This lecture follows a minibinder against the DUF2283 domain-containing protein from Methanobacterium.

Target sequence: MDKTFKMDKDYDVQNDVLYLRIKDDYKYKESIEIEDNIIVDLDVNYRPVALEIVEATSILDVSKFSLKKLIKWDMYIKIDEDSIRINASFIVPVRHRKVEKPITAKTMNDINLPNMQTHYDLATA
Starting binder sequence: SMAEVIEVLKQAAGLVEKLMKTKDPEEVMQAVRDFIEEYKKAKSDRKMKKLAVKLVAKLRRIERQ

Predicted complex (target, then binder):
């Protein structure tokens, strides 16, 4: 049974950092790097509760203007015995169009996080 | 550029000063020590800036706790 968590966006334009966190209250425990520029925050139950992307325009291949106006972010995170996977699709405005783009990230589950699969999407204003 | 690195480091310094007074100083100092270890290895302005940005992000994470 999958619950979809709604996320809020916080884009630090000056430093080019995209931060997405679930709207639900949570007790933060620690962060892990999935890749050099992609960090996940975990709560006390090791559930992923936030995503941080450094050098976000480069990683996502979009402009700062587009990221300030992020329209949609659909994501699932899967943790199994061997791996932690992030698969997401997002929509940003480019000129007079909406452009949909994928992003994926994967690393090994070296710290033995519990198996889980969770879906997230951007909360509408 | 090194100007961009310096700007980010100024942000980090302000956060350290604030958080040393309001949060667990050992957690703040551990973030700073981890940053220094990686910063010593950096060979380009771009990598130095990325590390500084990660430090600011870590400090803001501490601030939110």
């Amino acid at each position: 049974m999958d619950k979809t968590f709604k996320m809020d966006k916080d884009y630090d334009v000056q430093n080019d950092v995209l931060y997405l966190r679930i709207k639900d209250d949570y007790k933060y425990k620690e962060s892990i790097e999935i890749e050099d520029n992609i960090i996940v925050d975990l709560d006390v139950n090791y559930r992923p509760v936030a995503l941080e992307i450094v050098e976000a325009t480069s990683i996502l291949d979009v402009s700062k203007f587009s990221l300030k106006k992020l329209i949609k972010w659909d994501m699932y995170i899967k943790i199994d015995e061997d791996s932690i996977r992030i698969n997401a699709s997002f929509i940003v405005p480019v000129r007079h169009r909406k452009v949909e783009k994928p992003i994926t990230a994967k690393t090994m589950n070296d710290i033995n996080l519990p198996n889980m699969q969770t879906h997230y999407d951007l909360a509408t204003a | 550029s090194m100007a961009e690195v310096i700007e980010v480091l100024k942000q980090a310094a302000g956060l350290v000063e604030k958080l040393m007074k309001t949060k667990d100083p050992e957690e703040v100092m551990q973030a700073v020590r981890d940053f220094i270890e990686e910063y010593k290895k950096a060979k380009s302005d771009r990598k130095m800036k990325k590390l500084a940005v990660k430090l600011v992000a870590k400090l803001r994470r501490i601030e939110r706790q």

All structures here are computed models, and every change in binding is a prediction, not a measurement.

## Trial 1: positions 11 and 64

Gln11, in the binder's first helix, hydrogen-bonds to the target's Asn15. Arg64, near the end of the third helix, lies against the target's Tyr19. Now take Gln11Leu/Arg64Gln. Kindly let me know what you would expect this pair to do to the strength of binding, if anything.

Prediction: Probably weaken it. The starting design remains the working design. The binder settles in a different pose, where Leu11 rests on the target's Glu30 and Gln64 only grazes Asp110. Leucine cannot replace glutamine's hydrogen bond, which may be part of the loss, but the two edits are not separated here.

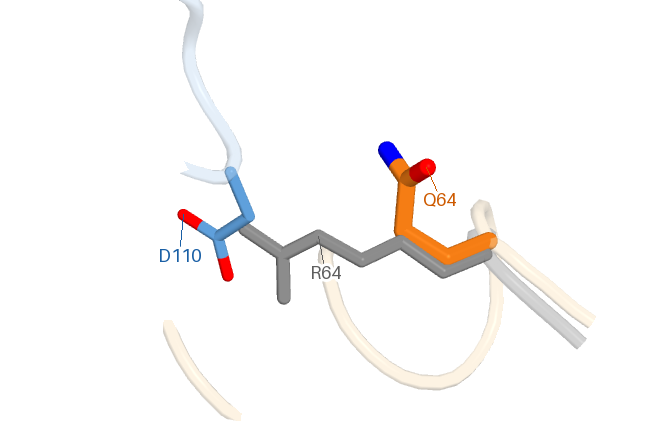
Arg64Gln near the target's Asp110, with the old side chain in gray, the new one in orange, target residues in blue, and the old binder laid onto the new pose. Here and below, any dashes link polar atoms that lie close in one sampled model; only those that persist from model to model count as bonds in the text.

## Trial 2: position 55

Leu55 is in the third helix but has no lasting contact with the target. Is Leu55Phe likely to make the binder stickier toward the target?

Prediction: No, likely unchanged. The edit is not carried forward. Phe55 finds no lasting target contact either, so a larger, aromatic side chain probably has nothing to grip from this position.

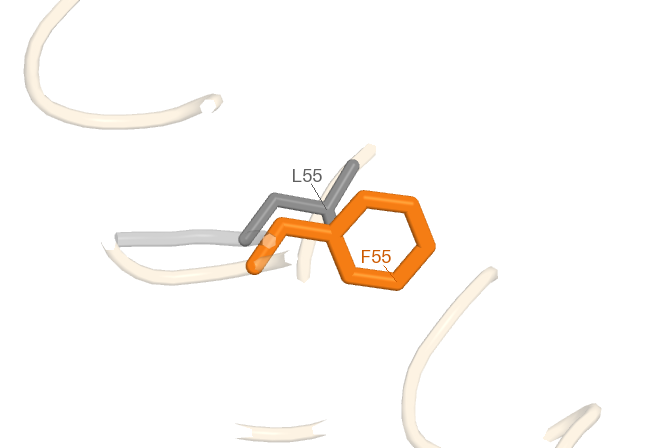
Leu55Phe, with no target residue close enough to be drawn.

## Trial 3: position 64

Here Arg64, the residue lying against the target's Tyr19, is edited alone. Is binding to the target preserved in the Arg64Thr variant?

Prediction: No, it's reduced. The working design keeps its arginine. Thr64 makes no steady contact, and the binder's neighboring Arg61 loses its hydrogen bond to the target's Ser31. Threonine is much shorter than arginine and probably cannot reach the surface that arginine covers.

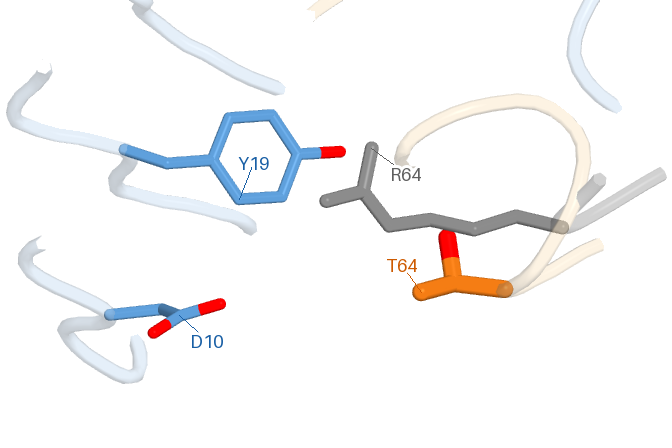
Arg64Thr, with the target's Asp10 and Tyr19.

## Trial 4: positions 61 and 65

Arg61, in the third helix, is the busiest residue in the interface. It forms salt bridges with the target's Asp41 and Glu52, hydrogen-bonds to Ser31, and packs against Tyr28 and Asp41. Gln65, the binder's last residue, also leans on Tyr28. What would you expect Arg61Tyr/Gln65Tyr to do to the strength of binding, if anything?

Prediction: Probably weaken it. Both edits are dropped. The pose shifts, Tyr61 has no steady contact, and Tyr65 just brushes the target's Met108. Tyrosine lacks arginine's positive charge, so the loss of the salt bridges is a likely factor, though the pair alone cannot say which edit matters more.

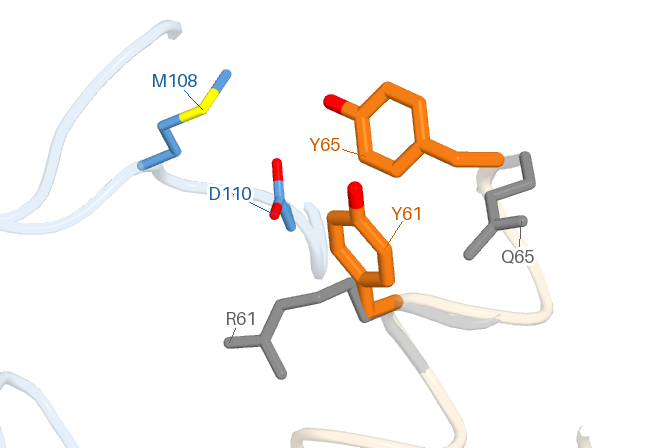
Arg61Tyr/Gln65Tyr near the target's Met108 and Asp110, with the old binder laid onto the new pose.

## Trial 5: position 27

Glu27 belongs to the second helix and has no steady contact with the target. Is Glu27Val likely to make the binder stickier toward the target?

Prediction: No, likely unchanged. The working design stands. Val27 is just as detached, so swapping a charged side chain for a greasy one probably matters little where the target is out of reach.

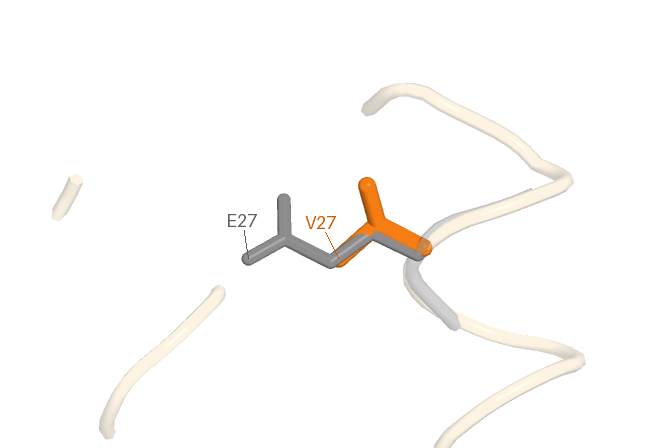
Glu27Val, with the old binder laid onto the new pose and no target residue close enough to be drawn.

## Trial 6: position 54

Lys54, in the third helix, forms salt bridges with the target's Glu33 and Asp36, hydrogen-bonds to the backbone of Asp36, and packs on Val54 of the target. Is binding preserved in the Lys54Gln variant?

Prediction: No, it's reduced. Lysine stays in the working design. In a changed pose, Gln54 hydrogen-bonds to and packs against Glu33, but its links to Asp36 are gone. Glutamine is polar yet uncharged, so it probably makes a poorer partner for two acidic residues.

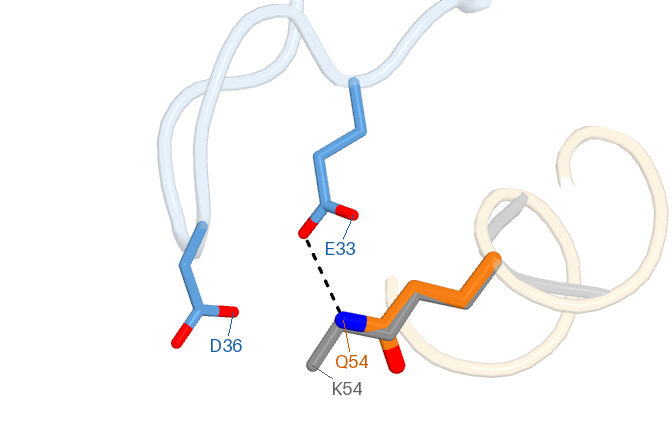
Lys54Gln near the target's Glu33 and Asp36, with the old binder laid onto the new pose.

## Trial 7: position 61

Return to Arg61, with its salt bridges to the target's Asp41 and Glu52, and this time leave Gln65 alone. What would you expect Arg61Tyr, by itself, to do to the strength of binding, if anything?

Prediction: Probably weaken it, and by a large margin. The edit is rejected. The pose changes and Tyr61 holds no steady target contact. The missing positive charge again offers a likely reason. Why the drop is steeper than with Tyr65 alongside, the contacts don't explain.

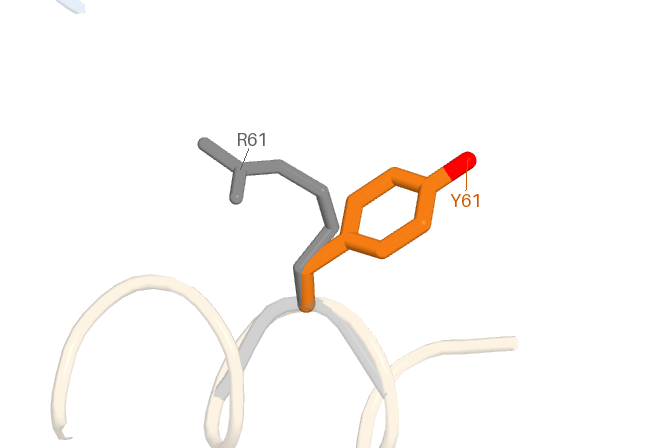
Arg61Tyr, with the old binder laid onto the new pose and no target residue close enough to be drawn.

## Trial 8: position 64

Arg64 still lies against the target's Tyr19. Histidine is ring-shaped and shorter than arginine. Is Arg64His likely to make the binder stickier toward the target?

Prediction: No, likely less sticky. Arginine is retained. His64 has only a faint touch with the target's Arg21, and the packing on Tyr19 disappears. As with threonine, the shorter reach is a plausible cause.

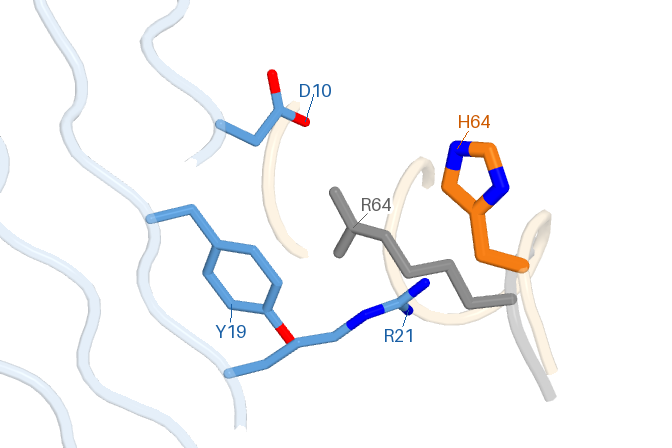
Arg64His, with the target's Asp10, Tyr19 and Arg21.

## Trial 9: position 61

Perhaps tyrosine is simply too bulky at position 61. Asparagine is smaller and polar, and it would replace the arginine that bridges to the target's Asp41 and Glu52. Is binding preserved in the Arg61Asn variant?

Prediction: No, it's greatly reduced. The working design is unchanged. Asn61 has no steady contact and the pose moves. Asparagine, too, is uncharged, which suggests that polarity without a positive charge is not enough here.

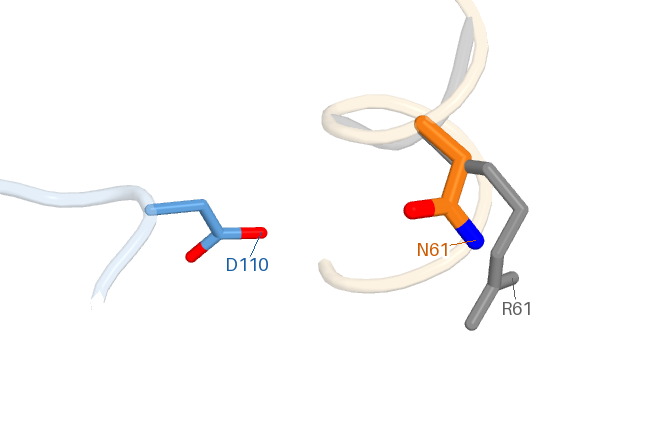
Arg61Asn near the target's Asp110, with the old binder laid onto the new pose.

## Trial 10: positions 11, 60 and 61

Three contact residues change at once in Gln11Ala/Arg60Ser/Arg61Glu. Gln11 hydrogen-bonds to the target's Asn15, Arg60 forms a salt bridge with Asp12, and Arg61 holds Asp41 and Glu52. What would you expect the trio to do to the strength of binding, if anything?

Prediction: Probably weaken it severely. None of the three is kept. The model finds no dependable placement for this variant, so its new contacts cannot be read. Glutamate would bring negative charge toward acidic target residues, a likely handicap, but the trial does not divide the blame.

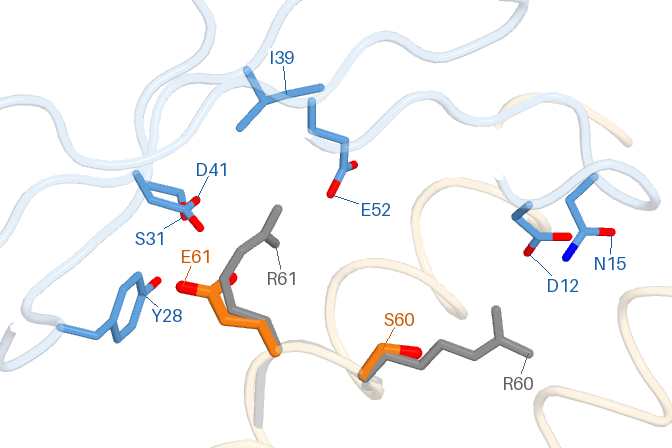
Arg60Ser and Arg61Glu, with target residues including Asp12, Ser31, Asp41 and Glu52, the variant laid onto the earlier design's pose.

## Trial 11: positions 7, 30 and 48

Next comes Glu7Asp/Gln30Lys/Met48Lys. Glu7, in the first helix, barely meets the target's Gln14. Gln30, in the second helix, and Met48, in the third, have no steady target contact. Is this trio likely to make the binder stickier toward the target?

Prediction: Yes, likely stickier. All three edits enter the working design. Asp7 now hydrogen-bonds to Gln14, while Lys30 and Lys48 still touch nothing steadily. The new bond is a tempting explanation, but the edits arrive together and the credit stays open.

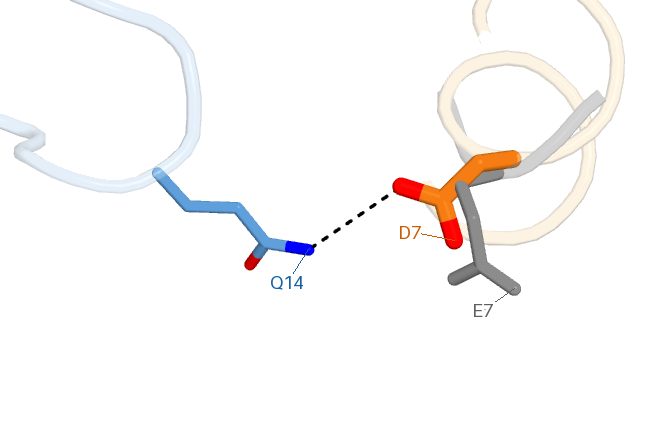
Glu7Asp, with the target's Gln14.

## Trial 12: position 57

Ala57, in the third helix, is a small side chain that scarcely meets the target's Glu52. Is binding to the target preserved in the Ala57Leu variant?

Prediction: Preserved and improved. Leu57 joins the working design. It packs on the target's Val17 and Tyr19, and Arg60 gains a hydrogen bond to Tyr19. There are costs: Arg61 loses its salt bridge with Asp41, and Arg64 loses one with Asp10. Leucine's larger greasy surface probably fills space that alanine leaves empty.

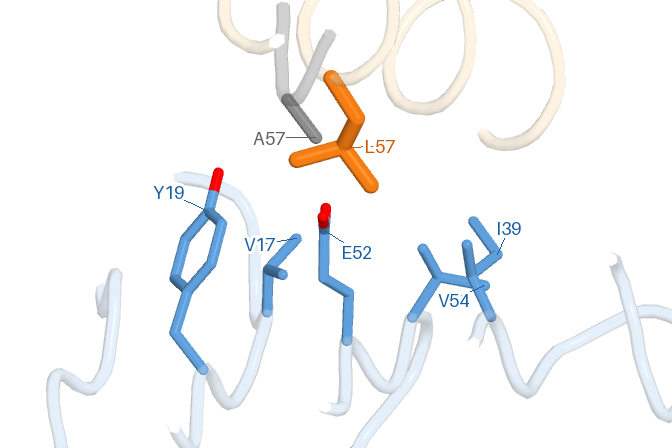
Ala57Leu, with target residues including Val17, Tyr19 and Glu52.

## Trial 13: positions 54 and 61

In the current working design, Lys54 still bridges to the target's Glu33 and Asp36, and Arg61 bridges to Glu52 while hydrogen-bonding to Ser31. What would you expect Lys54Asn/Arg61Phe to do to the strength of binding, if anything?

Prediction: Probably weaken it drastically. Neither edit is adopted. No trustworthy pose emerges, so no new contacts can be described. Both edits remove positive charge facing acidic residues, a likely reason, though their shares remain unknown.

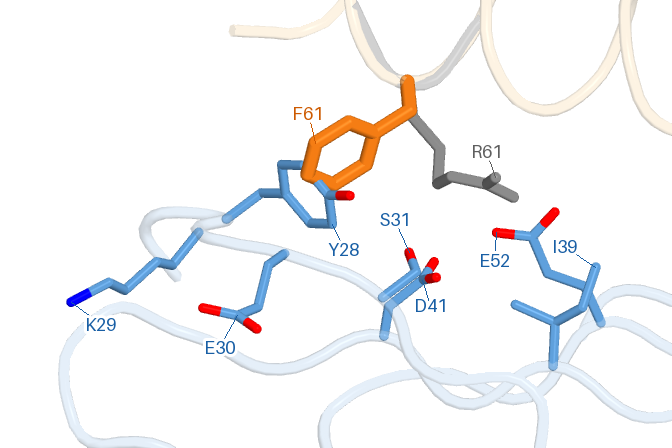
Arg61Phe, with target residues including Tyr28, Ser31, Asp41 and Glu52, the variant laid onto the earlier design's pose.

## Trial 14: position 7

Asp7 hydrogen-bonds to the target's Gln14. The edit Asp7Glu restores the starting residue while leaving Lys30 and Lys48 in place. Is it likely to make the binder stickier toward the target?

Prediction: No, likely unchanged. The working design keeps Asp7. Glu7 only skims Gln14, yet the loss of the hydrogen bond costs nothing noticeable. Both residues are acidic, and the choice between them seems minor, so Asp7 alone probably doesn't account for the gain in trial 11.

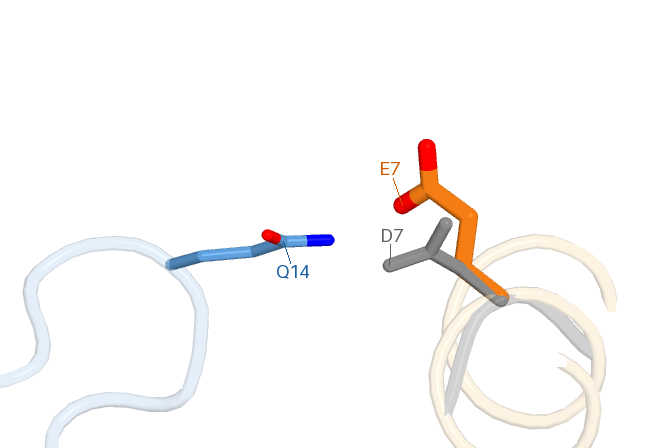
Asp7Glu, with the target's Gln14.

## Trial 15: position 46

Arg46, at the start of the third helix, forms a salt bridge with the target's Glu55. Is binding preserved in the Arg46Lys variant?

Prediction: Yes, essentially preserved. Arginine remains in the working design. Lys46 barely reaches Glu55, so the salt bridge fades without a clear penalty. Lysine does keep the positive charge, which may be sufficient here.

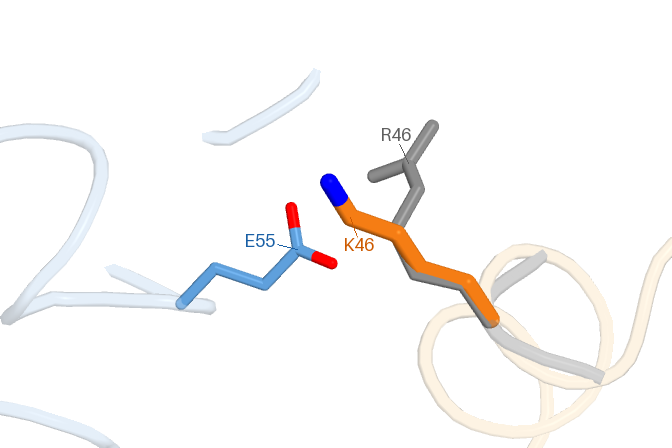
Arg46Lys, with the target's Glu55.

## Trial 16: positions 46, 60 and 61

Consider Arg46Pro/Arg60Ile/Arg61Ile. The three arginines form salt bridges with the target's Glu55, Asp12 and Glu52, in that order, and the latter two also hydrogen-bond to Tyr19 and Ser31. What would you expect the trio to do to the strength of binding, if anything?

Prediction: Probably weaken it very badly. All three edits are discarded. The variant has no reliable pose. Three positive charges vanish from an interface rich in acidic partners, which probably hurts, but the individual effects cannot be untangled.

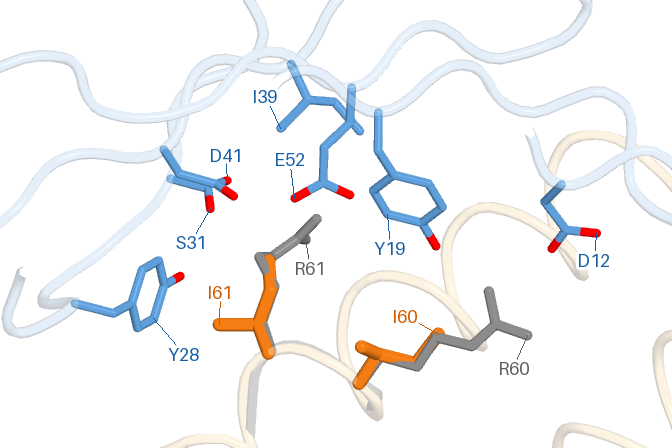
Arg60Ile and Arg61Ile, with target residues including Asp12, Tyr19, Ser31 and Glu52, the variant laid onto the earlier design's pose.

## Trial 17: positions 57 and 60

Leu57 packs on the target's Val17 and Tyr19. Its neighbor Arg60 forms a salt bridge with Asp12 and a hydrogen bond to Tyr19. Is Leu57His/Arg60Lys likely to make the binder stickier toward the target?

Prediction: Yes, likely stickier. Both edits are carried forward. His57 hydrogen-bonds to Asp12 and packs on Asp12, Val17 and Glu52. Lys60 keeps the Asp12 salt bridge but not the bond to Tyr19. Elsewhere, Lys58 gains a hydrogen bond to Tyr28. Histidine can combine packing with polar contact, which may suit this mixed patch, though the pair shares the credit.

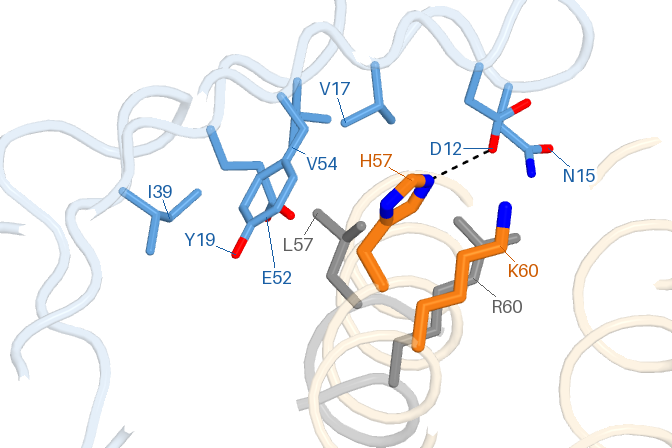
Leu57His/Arg60Lys, with target residues including Asp12, Val17, Tyr19 and Glu52.

## Trial 18: positions 46, 47 and 50

Arg46 bridges to the target's Glu55, Lys47 to Asp36, and Lys50 to both, with a further hydrogen bond from Lys50 to Asn37. Is binding preserved in the Arg46Asn/Lys47Leu/Lys50Asn variant?

Prediction: Yes, essentially preserved. The working design nevertheless keeps its original trio. Asn46 and Leu47 lose steady contact, while Asn50 hydrogen-bonds to Asn37 and Glu55. Lys54 trades its Asp36 links for contacts with Asn37. These new contacts may compensate, but the contacts alone don't explain why losing so many salt bridges costs so little.

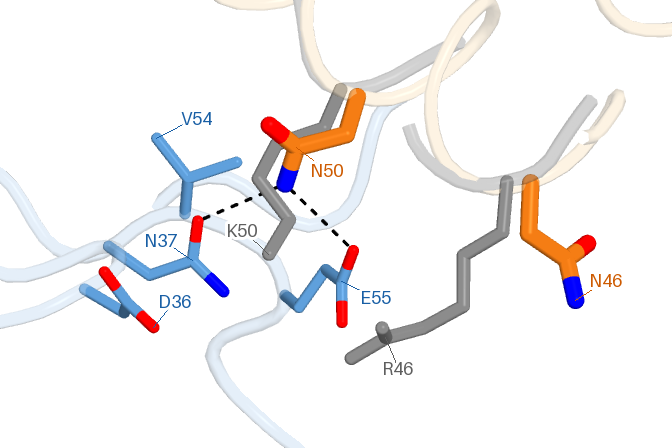
Arg46Asn and Lys50Asn, with the target's Asp36, Asn37, Val54 and Glu55.

## Trial 19: positions 58 and 60

Lys58 hydrogen-bonds to the target's Tyr28, and Lys60 forms a salt bridge with Asp12. What would you expect Lys58Arg/Lys60Arg to do to the strength of binding, if anything?

Prediction: Probably nothing. Both lysines stay. Arg58 has no steady contact, while Arg60 preserves the bridge to Asp12. Lysine and arginine are both positively charged, which probably makes them near equivalents at position 60.

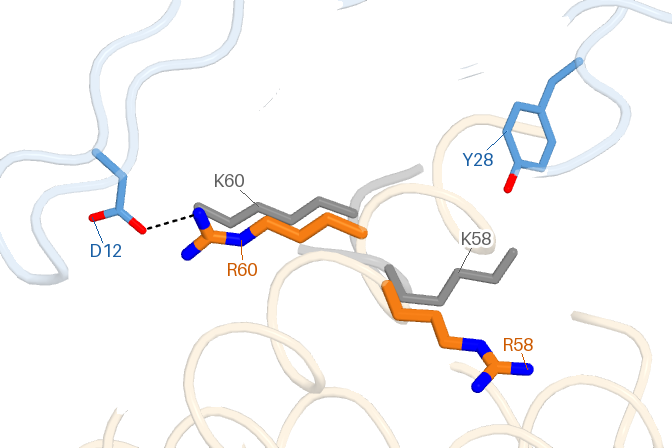
Lys58Arg/Lys60Arg, with the target's Asp12 and Tyr28.

## What this target wants

The best design overall is the one from trial 17, predicted to bind far better than the start. It carries Glu7Asp, Gln30Lys, Met48Lys, Ala57His and Arg60Lys.

Final binder sequence: SMAEVIDVLKQAAGLVEKLMKTKDPEEVMKAVRDFIEEYKKAKSDRKKKKLAVKLVHKLKRIERQ

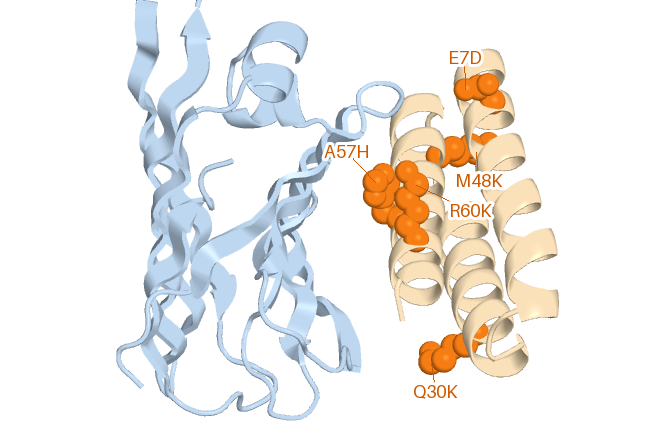
The whole final complex, with the target in pale blue, the binder in pale orange, and side chains that differ from the start as orange spheres.

The predictions favor a third helix that presents positive charge to the target's acidic residues. Position 61 matters most: arginine serves Ser31, Asp41 and Glu52, and tyrosine or asparagine alone is predicted to cost a great deal. Phenylalanine, glutamate and isoleucine also fail there, though only in company with other edits. Lysine is untested.

Position 54 favors lysine, facing Glu33 and Asp36; glutamine alone is predicted to be worse. Position 64 favors a long arginine over threonine or histidine, although in the final model it sits close to the target's Arg21, a like charge that leaves room for doubt.

Position 57 wants a side chain that fills space beside Val17. Leucine beats alanine on its own, and histidine looks better still, but only alongside Lys60. Position 60 appears to accept lysine or arginine opposite Asp12.

Other places are forgiving. Aspartate and glutamate perform alike at position 7, and positions 46, 47 and 50 tolerate a joint loss of charge. Gln11's bond to Asn15 is never tested alone. Edits at positions 27 and 55, away from the target, change little.

What to avoid, then, is stripping positive charge from positions 54 and 61, or shortening the side chain at 64. A salt bridge in a model is not proof of its importance: some can go at little predicted cost.